Scientist: The target is a PadR family transcriptional regulator from Bacillota, possibly just one domain of it: MNAQFKKGALELCVLSQLALRDQYGYELTENISKEMKLAAGTLYLILKRLRDEEYVETYLVEAGEGPARKYYHLTVKGWAYQEQLKKEWFDFTAAVERLIVSKESK

The starting nanobody, numbered sequentially along its chain, is: QVQLQESGGGLVQAGGSLRLSCAASAALSTILIIGWYRQAPGKERAAAAAANSDGTTRAADSVKGRFTISRDNAKNTVYLQMNSLKPEDTAVYYCAAVPFSDPTKVYWGQGTQVTVSS

Computed backbone of the complex, before any changes:
């Protein structure tokens, strides 16, 4: 996948996964990696930014034998942002598709 | 701009129930996301539950199964039904809304106190 295309979409992908349910970092990495290459360091930079902007919040869950897992939760602000970015993405991709496959207008 | 007014807070015994109301100054159809935050003494404000304009709801894991968010479009009001309340649920509860017209802004109510005694 072209790195420039991925760069523009990855934040939306992270937000959209959290809109389905709360997830911990490894789980997010696995779910996104099914569809595209993802370095774990890149994901955690995005999650840090999203938390700093109050789009997500975190909490710890006991994991039995292992260390506690840090879960990410989409806030009201974060959910609104995800909805807005999703709409903008669909509008953008529709416009791009018209231009790259378009015929001379009219 | 959206004005939000919470009501329904109060003192309740552990295991009890309360229903919070959030009346909006604008039609709920103009609001993209509306929901509830809470802030316990000495803690940061945290999201509790929310609904989007299509009726999809989300809740924090700490309240899932106990708190239910619902809407009354005719009254421009969102409710938070809180069941099986615990002392840990003691907090000021804030209504928050993001309108379609400016999805970069979060509008807040003044808050209503909920106190759960053991």
């Amino acid at each position: 996948m072209n790195a420039q295309f991925k760069k523009g979409a990855l934040e939306l992908c992270v937000l959209s996964q959290l809109a389905l349910r709360d997830q911990y970092g490894y789980e997010l990495t696995e779910n996104i990696s099914k569809e595209m290459k993802l370095a774990a360091g890149t994901l955690y930079l995005i999650l840090k930014r999203l938390r700093d902007e109050e789009y997500v919040e975190t909490y710890l869950v006991e994991a039995g034998e292992g260390p506690a897992r840090k879960y990410y939760h989409l806030t009201v602000k974060g959910w609104a942002y995800q909805e807005q970015l999703k709409k903008e993405w669909f509008d953008f991709t529709a416009a791009v598709e018209r231009l790259i496959v378009s015929k001379e207008s009219k | 701009q959206v004005q939000l007014q919470e009501s329904g807070g109060g003192l309740v015994q552990a295991g009890g129930s309360l229903r919070l109301s959030c009346a909006a100054s604008a039609a709920l159809s103009t609001i993209l996301i509306i929901g509830w935050y809470r802030q316990a003494p000495g803690k940061e404000r945290a999201a509790a539950a929310a609904a989007n304009s299509d009726g999809t709801t989300r809740a924090a894991d700490s309240v899932k199964g106990r708190f239910t968010i619902s809407r009354d479009n005719a009254k421009n009001t969102v409710y938070l039904q809180m069941n099986s309340l615990k002392p840990e649920d003691t907090a000021v509860y804030y209504c928050a809304a993001v309108p379609f017209s400016d999805p970069t802004k979060v509008y807040w109510g003044q808050g209503t106190q909920v106190t759960v005694s053991s």

Nothing here is measured; all structures and effects on binding are a model's predictions.

Is the binder with R58F predicted to be weaker or stronger?

Colleague: Far weaker, with no reliable placement on the target. The binder's R58, in CDR2, forms a salt bridge with the target's D22, hydrogen-bonds to the backbone of L18 and A19, and rests against A19 and W79. Phenylalanine can pack, but it has no charge or hydrogen-bond donors, which probably explains the loss.

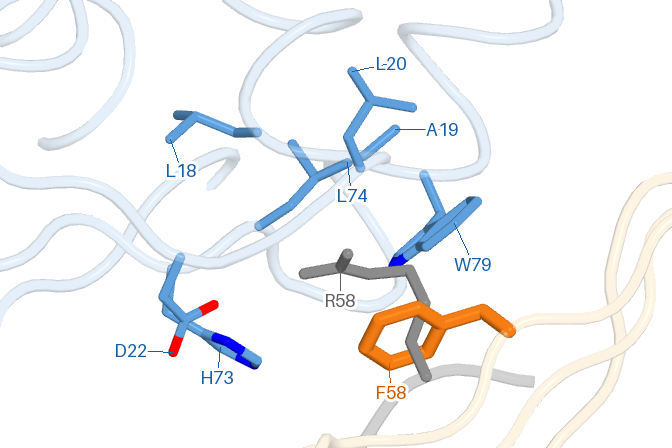
R58F near the target's L18, A19, D22 and W79, with the old side chain gray, the new one orange and target residues blue. Here and below, any dashes link polar atoms that lie close in one sampled model; the text counts only contacts that most of the models share.

Scientist: Does L32E make the modelled binder–target association less stable?

Colleague: Yes, much less, and the arrangement becomes uncertain. L32, in CDR1, lies against A80 on a target helix. Glutamate would bring a charge to that nonpolar contact, near the target's acidic E83, so the chemistry seems mismatched.

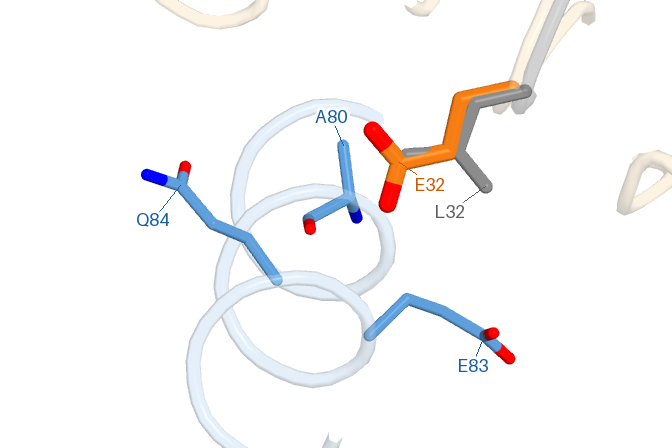
L32E, overlaid on the earlier pose, beside the target's A80, E83 and Q84.

Scientist: Is predicted binding better after N52M, or not?

Colleague: Not. It's far worse, and the model cannot settle on a complex. N52, in CDR2, sits against the target's W79 and hydrogen-bonds to E83. Methionine is longer and cannot donate that bond, and either difference could matter.

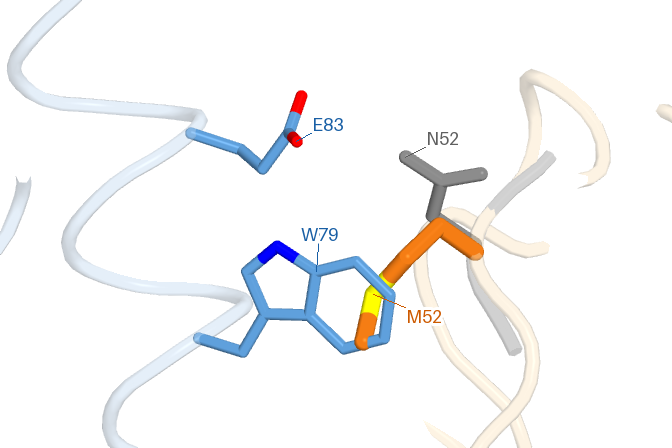
N52M, overlaid on the earlier pose, with the target's W79 and E83.

Scientist: And with N52Q, is the prediction weaker or stronger?

Colleague: Far weaker, again without a dependable pose. Glutamine keeps the amide but adds a carbon, so hydrogen-bonding ability alone is not enough. Together with methionine, it suggests that the spot beside W79 and E83 suits asparagine's shorter reach.

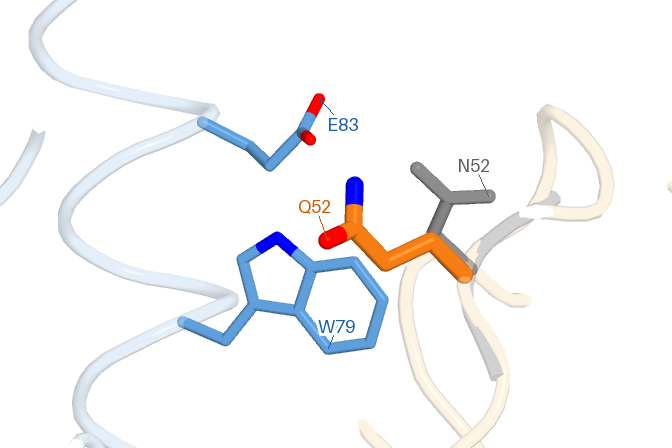
N52Q, overlaid on the earlier pose, next to the target's W79 and E83.

Scientist: Do L32V, A51S, R58G and A59F together make the computed association less stable?

Colleague: Yes, far less, leaving no trustworthy complex. Glycine removes the arginine that reaches the target's D22, and valine shortens the side chain resting on A80. In CDR2, A51 only grazes W79 and A59 has no lasting contact. Losing R58 is a plausible cause, but the substitutions cannot be separated.

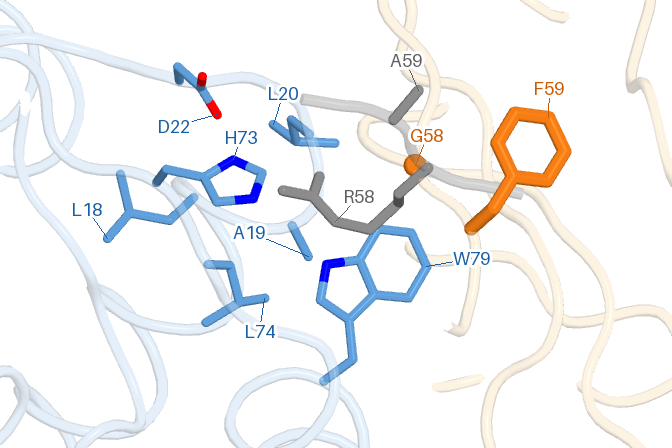
R58G and A59F near the target's L18, A19, D22, H73 and W79.

Scientist: Is binding expected to be better after I33L, A50S, N52V and R58D, or not?

Colleague: Not. It's much worse, with the binder's position unresolved. I33, in CDR1, nestles against the target's V76, W79 and A80, and A50, in CDR2, also meets W79. Both change, while valine removes the amide that bonds to E83 and aspartate puts a negative charge where arginine pairs with D22. Any of these might contribute.

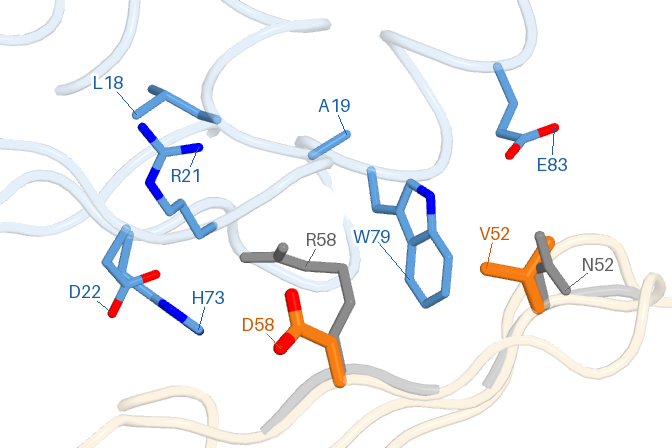
R58D and N52V, overlaid on the earlier pose, with the target's A19, D22, W79 and E83.

Scientist: Weaker or stronger in the model: the binder with V106E?

Colleague: Far weaker, and no convincing pose emerges. V106, in CDR3, lies against the target's K77. Glutamate might seem a natural partner for lysine, but valine presumably touches the hydrocarbon part of that residue, where a charge would be a poor replacement.

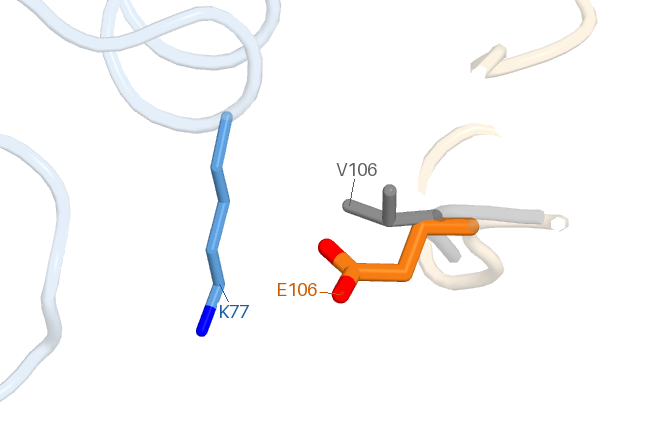
V106E, overlaid on the earlier pose, beside the target's K77.

Scientist: Does T56I make the predicted association less stable?

Colleague: No, it becomes more stable, and this is the new running best. At this CDR2 position, threonine and isoleucine both lean on the target's W79, but trading a hydroxyl for hydrocarbon may suit the ring better. The framework also gains contacts: the binder's Y37, already bonded to the backbone of V76, adds a hydrogen bond to the backbone of K77, and both Y37 and A47 now touch the target's T75.

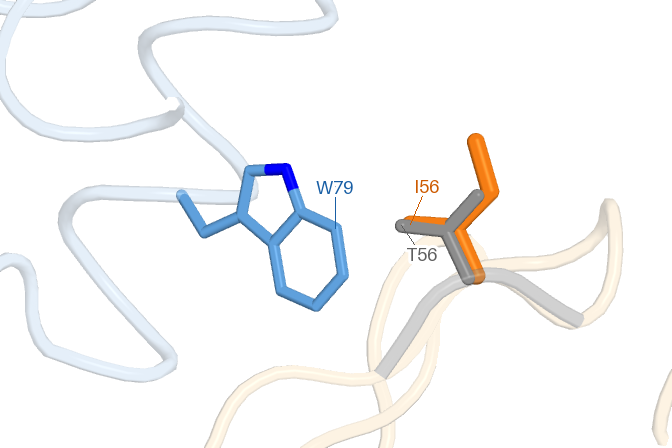
T56I beside the target's W79.

Scientist: With I56 carried forward, is computed binding better after V106L, or not?

Colleague: Not. It's worse. Leucine gives up valine's contact with the target's K77 and merely brushes V76. The binder's Y37 loses its backbone hydrogen bonds and its contact with T75, and the binder's D54 comes close to the similarly charged E83. L32 does gain a contact with Q84, but the overall picture suggests a slightly shifted, poorer fit.

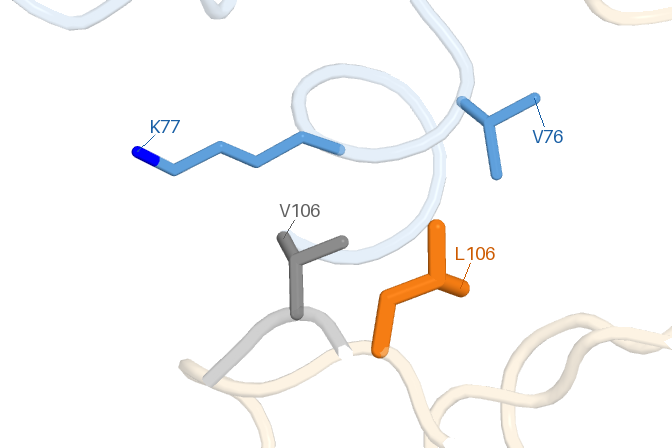
V106L with the target's V76 and K77.

Scientist: Is the binder with L32D and T104D expected to be weaker or stronger?

Colleague: Weaker, and it docks differently. In the running best, L32 rests on the target's A80 and E83, while T104, in CDR3, has no persistent contact. Now D32 forms salt bridges with the target's R51 and K70 and hydrogen-bonds to its T58, and D104 bonds to its Y44. Those polar contacts apparently do not make up for the original interface.

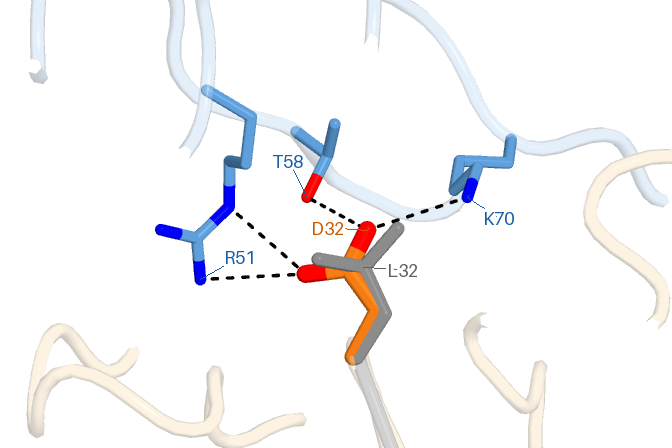
L32D, with the two designs superimposed, among the target's R51, T58 and K70.

Scientist: Do I33T, N52Y, R58V and V106T make the modelled association less stable?

Colleague: Yes, greatly, and no clear arrangement remains. The threonines add hydroxyls to nonpolar contacts around the target's V76 and K77, tyrosine brings bulk beside W79, and valine cannot reproduce arginine's bonds to D22 and the nearby backbone. No single substitution can be assigned the blame.

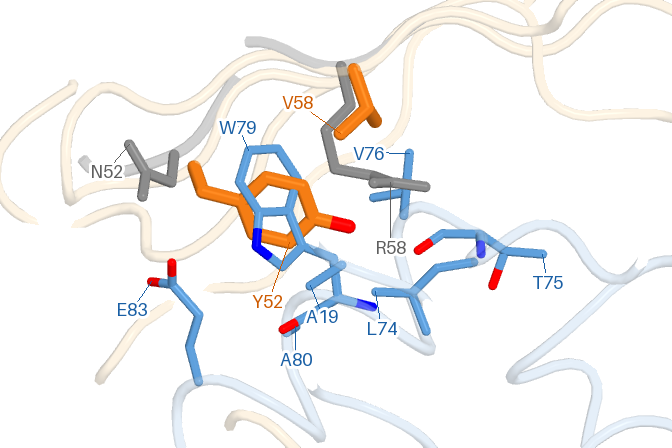
R58V and N52Y, overlaid on the earlier pose, near the target's A19, L74, W79 and E83.

Scientist: Is predicted binding better after I56R with V106L, or not?

Colleague: Better, yes, and the pair enters the running best. R56 still lies on the target's W79, though near the like-charged K86, while L106 only skims V76 and K77. Since V106L alone is unfavorable, arginine appears to make the difference in this combination. Its long chain and positive charge can both suit an aromatic ring, but the contacts alone do not explain the gain.

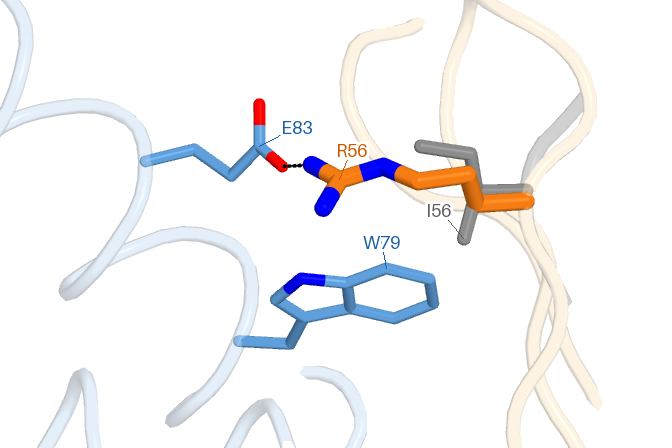
I56R with the target's W79 and E83.

Scientist: Building on R56 and L106, do G35H and N52D give a weaker or stronger prediction?

Colleague: Far weaker, with the docking left in doubt. The binder's G35, in CDR1, just grazes the target's V76, so histidine may not have room. Aspartate keeps asparagine's size but replaces its hydrogen-bond donor with a negative charge facing E83. Either could be responsible.

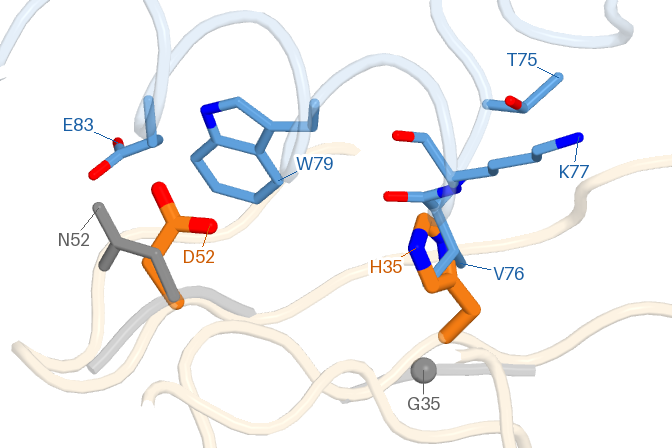
N52D and G35H, overlaid on the earlier pose, near the target's V76, K77, W79 and E83.

Scientist: Do L32Y and A51P make the computed association less stable?

Colleague: Yes, much less; the model finds no credible fit. Tyrosine puts a large ring where leucine meets the target's A80 and E83. A51 has only a glancing contact with W79, but proline could distort the backbone between A50 and N52, which both rest on that tryptophan. The two effects are not separable here.

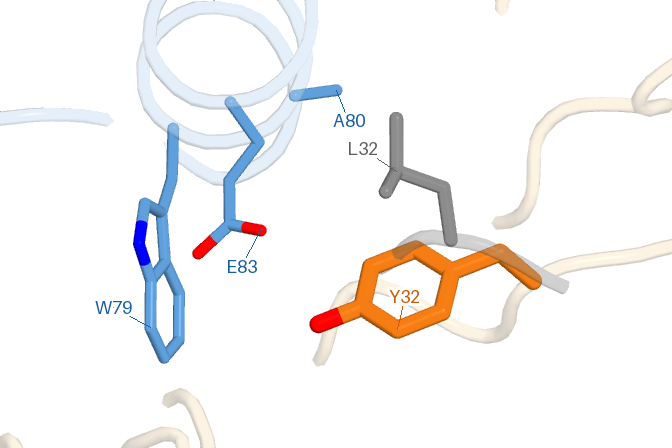
L32Y, overlaid on the earlier pose, beside the target's W79, A80 and E83.

Scientist: Is binding expected to be better after I33V, N52S, R58F and L106V, or not?

Colleague: Not. It's far worse, without a well-defined complex. Position 106 returns to its starting valine, and the side chains at 33 and 52 shrink beside the target's W79. Phenylalanine again removes the polar bonds of R58, which now extend to the backbone of L74. R58F is very unfavorable alone, so this says little about the others.

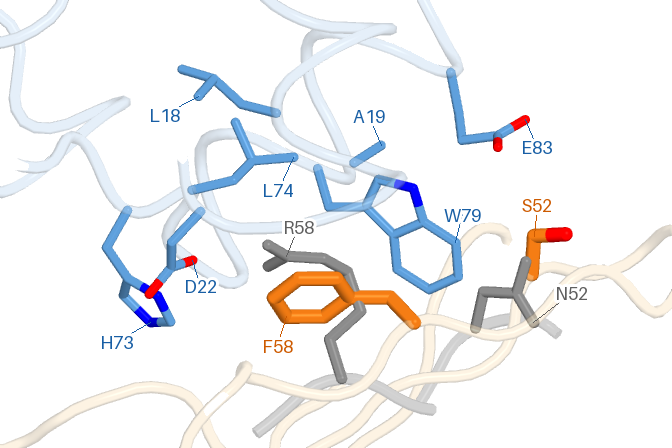
R58F and N52S with the target's L18, A19, D22, L74, W79 and E83.

Scientist: Weaker or stronger, as predicted: the binder with I33F?

Colleague: Far weaker, and its placement becomes unreliable. Isoleucine fits against the target's V76, W79 and A80, all on one helix. Phenylalanine is also hydrophobic, so the likely trouble is its larger, flat shape.

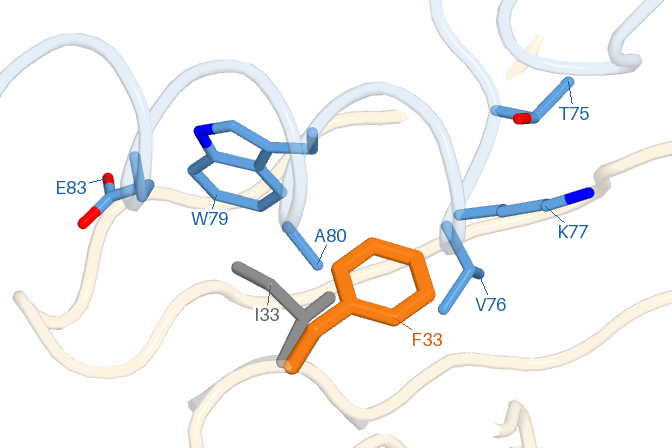
I33F, overlaid on the earlier pose, by the target's V76, W79 and A80.

Scientist: Do I34V, S53G, A59L and P99L make the modelled association less stable?

Colleague: No, it becomes more stable, and all four join the running best. Positions 34 in CDR1, 53 in CDR2 and 99 in CDR3 have no consistent target contact before or after, and 59 only brushes the target's H73 either way. The contacts do not explain the improvement. The loops may adjust their shape, but no one substitution can take the credit.

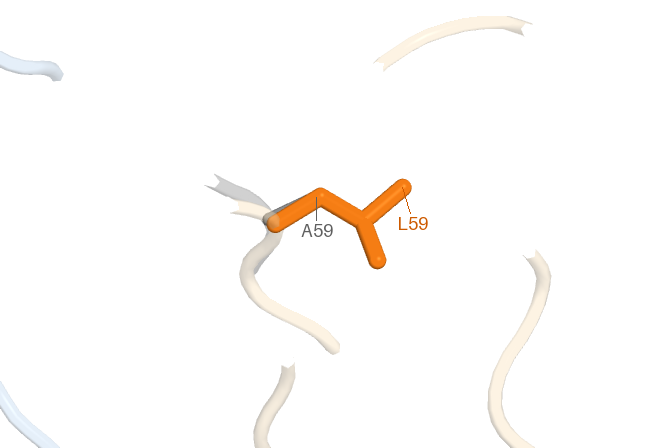
A59L, with no target residue close enough to be drawn.

Scientist: Is computed binding better after L32N and A96W, or not?

Colleague: Not. It's much worse, and the pose is uncertain. Asparagine makes the contact with the target's A80 polar, while tryptophan adds great bulk at the base of CDR3, where A96 lightly touches V76. Lost packing, crowding or both could account for it.

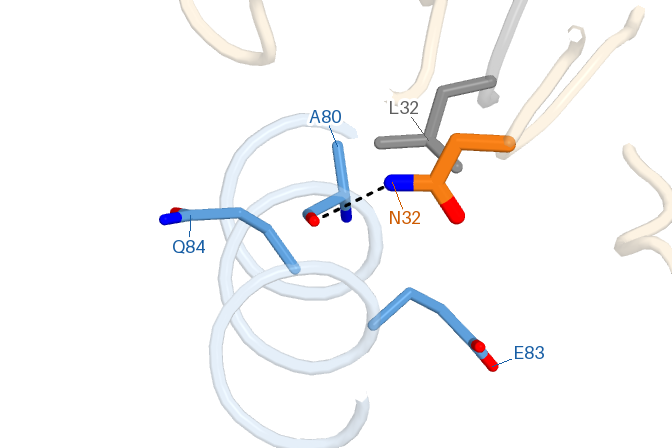
L32N near the target's A80, E83 and Q84.

Scientist: Which design comes out best overall?

Colleague: The one carrying I34V, S53G, T56R, A59L, P99L and V106L. It is predicted to bind far better than the start, with a confidently modelled interface. Its sequence is: QVQLQESGGGLVQAGGSLRLSCAASAALSTILIVGWYRQAPGKERAAAAAANGDGRTRLADSVKGRFTISRDNAKNTVYLQMNSLKPEDTAVYYCAAVLFSDPTKLYWGQGTQVTVSS

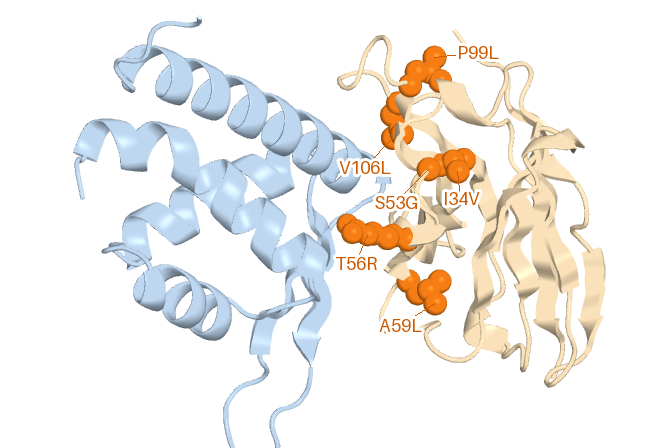
The whole final complex, with the target pale blue, the binder pale orange and side chains that differ from the start as orange spheres.

Scientist: So what does this target want from a binder?

Colleague: The predictions favor close packing on the target helix bearing V76, W79 and A80, flanked by polar anchors. On the binder, that means aliphatic side chains at L32 and I33, with A50, N52 and R56 gathered around W79. Asparagine remains the preferred residue at 52, although its hydrogen bond to E83 is absent from the final model. Position 56 has more latitude: isoleucine improves on threonine, and arginine does better still when paired with L106.

R58 supplies the salt bridge to the target's D22 and hydrogen bonds to the backbone of L18 and A19. In the framework, Y37 bonds to the backbone of V76 and K77, and the backbone of A47 bonds to E57. In CDR3, V98 and P103 rest on A80 and Q84. These framework and CDR3 residues are never varied, so their importance is inferred from contacts alone.

The predictions argue against replacing R58, lengthening N52, putting an aromatic ring at 33, or placing an acidic side chain at 32 or 106, even where an opposite charge on the target lies nearby.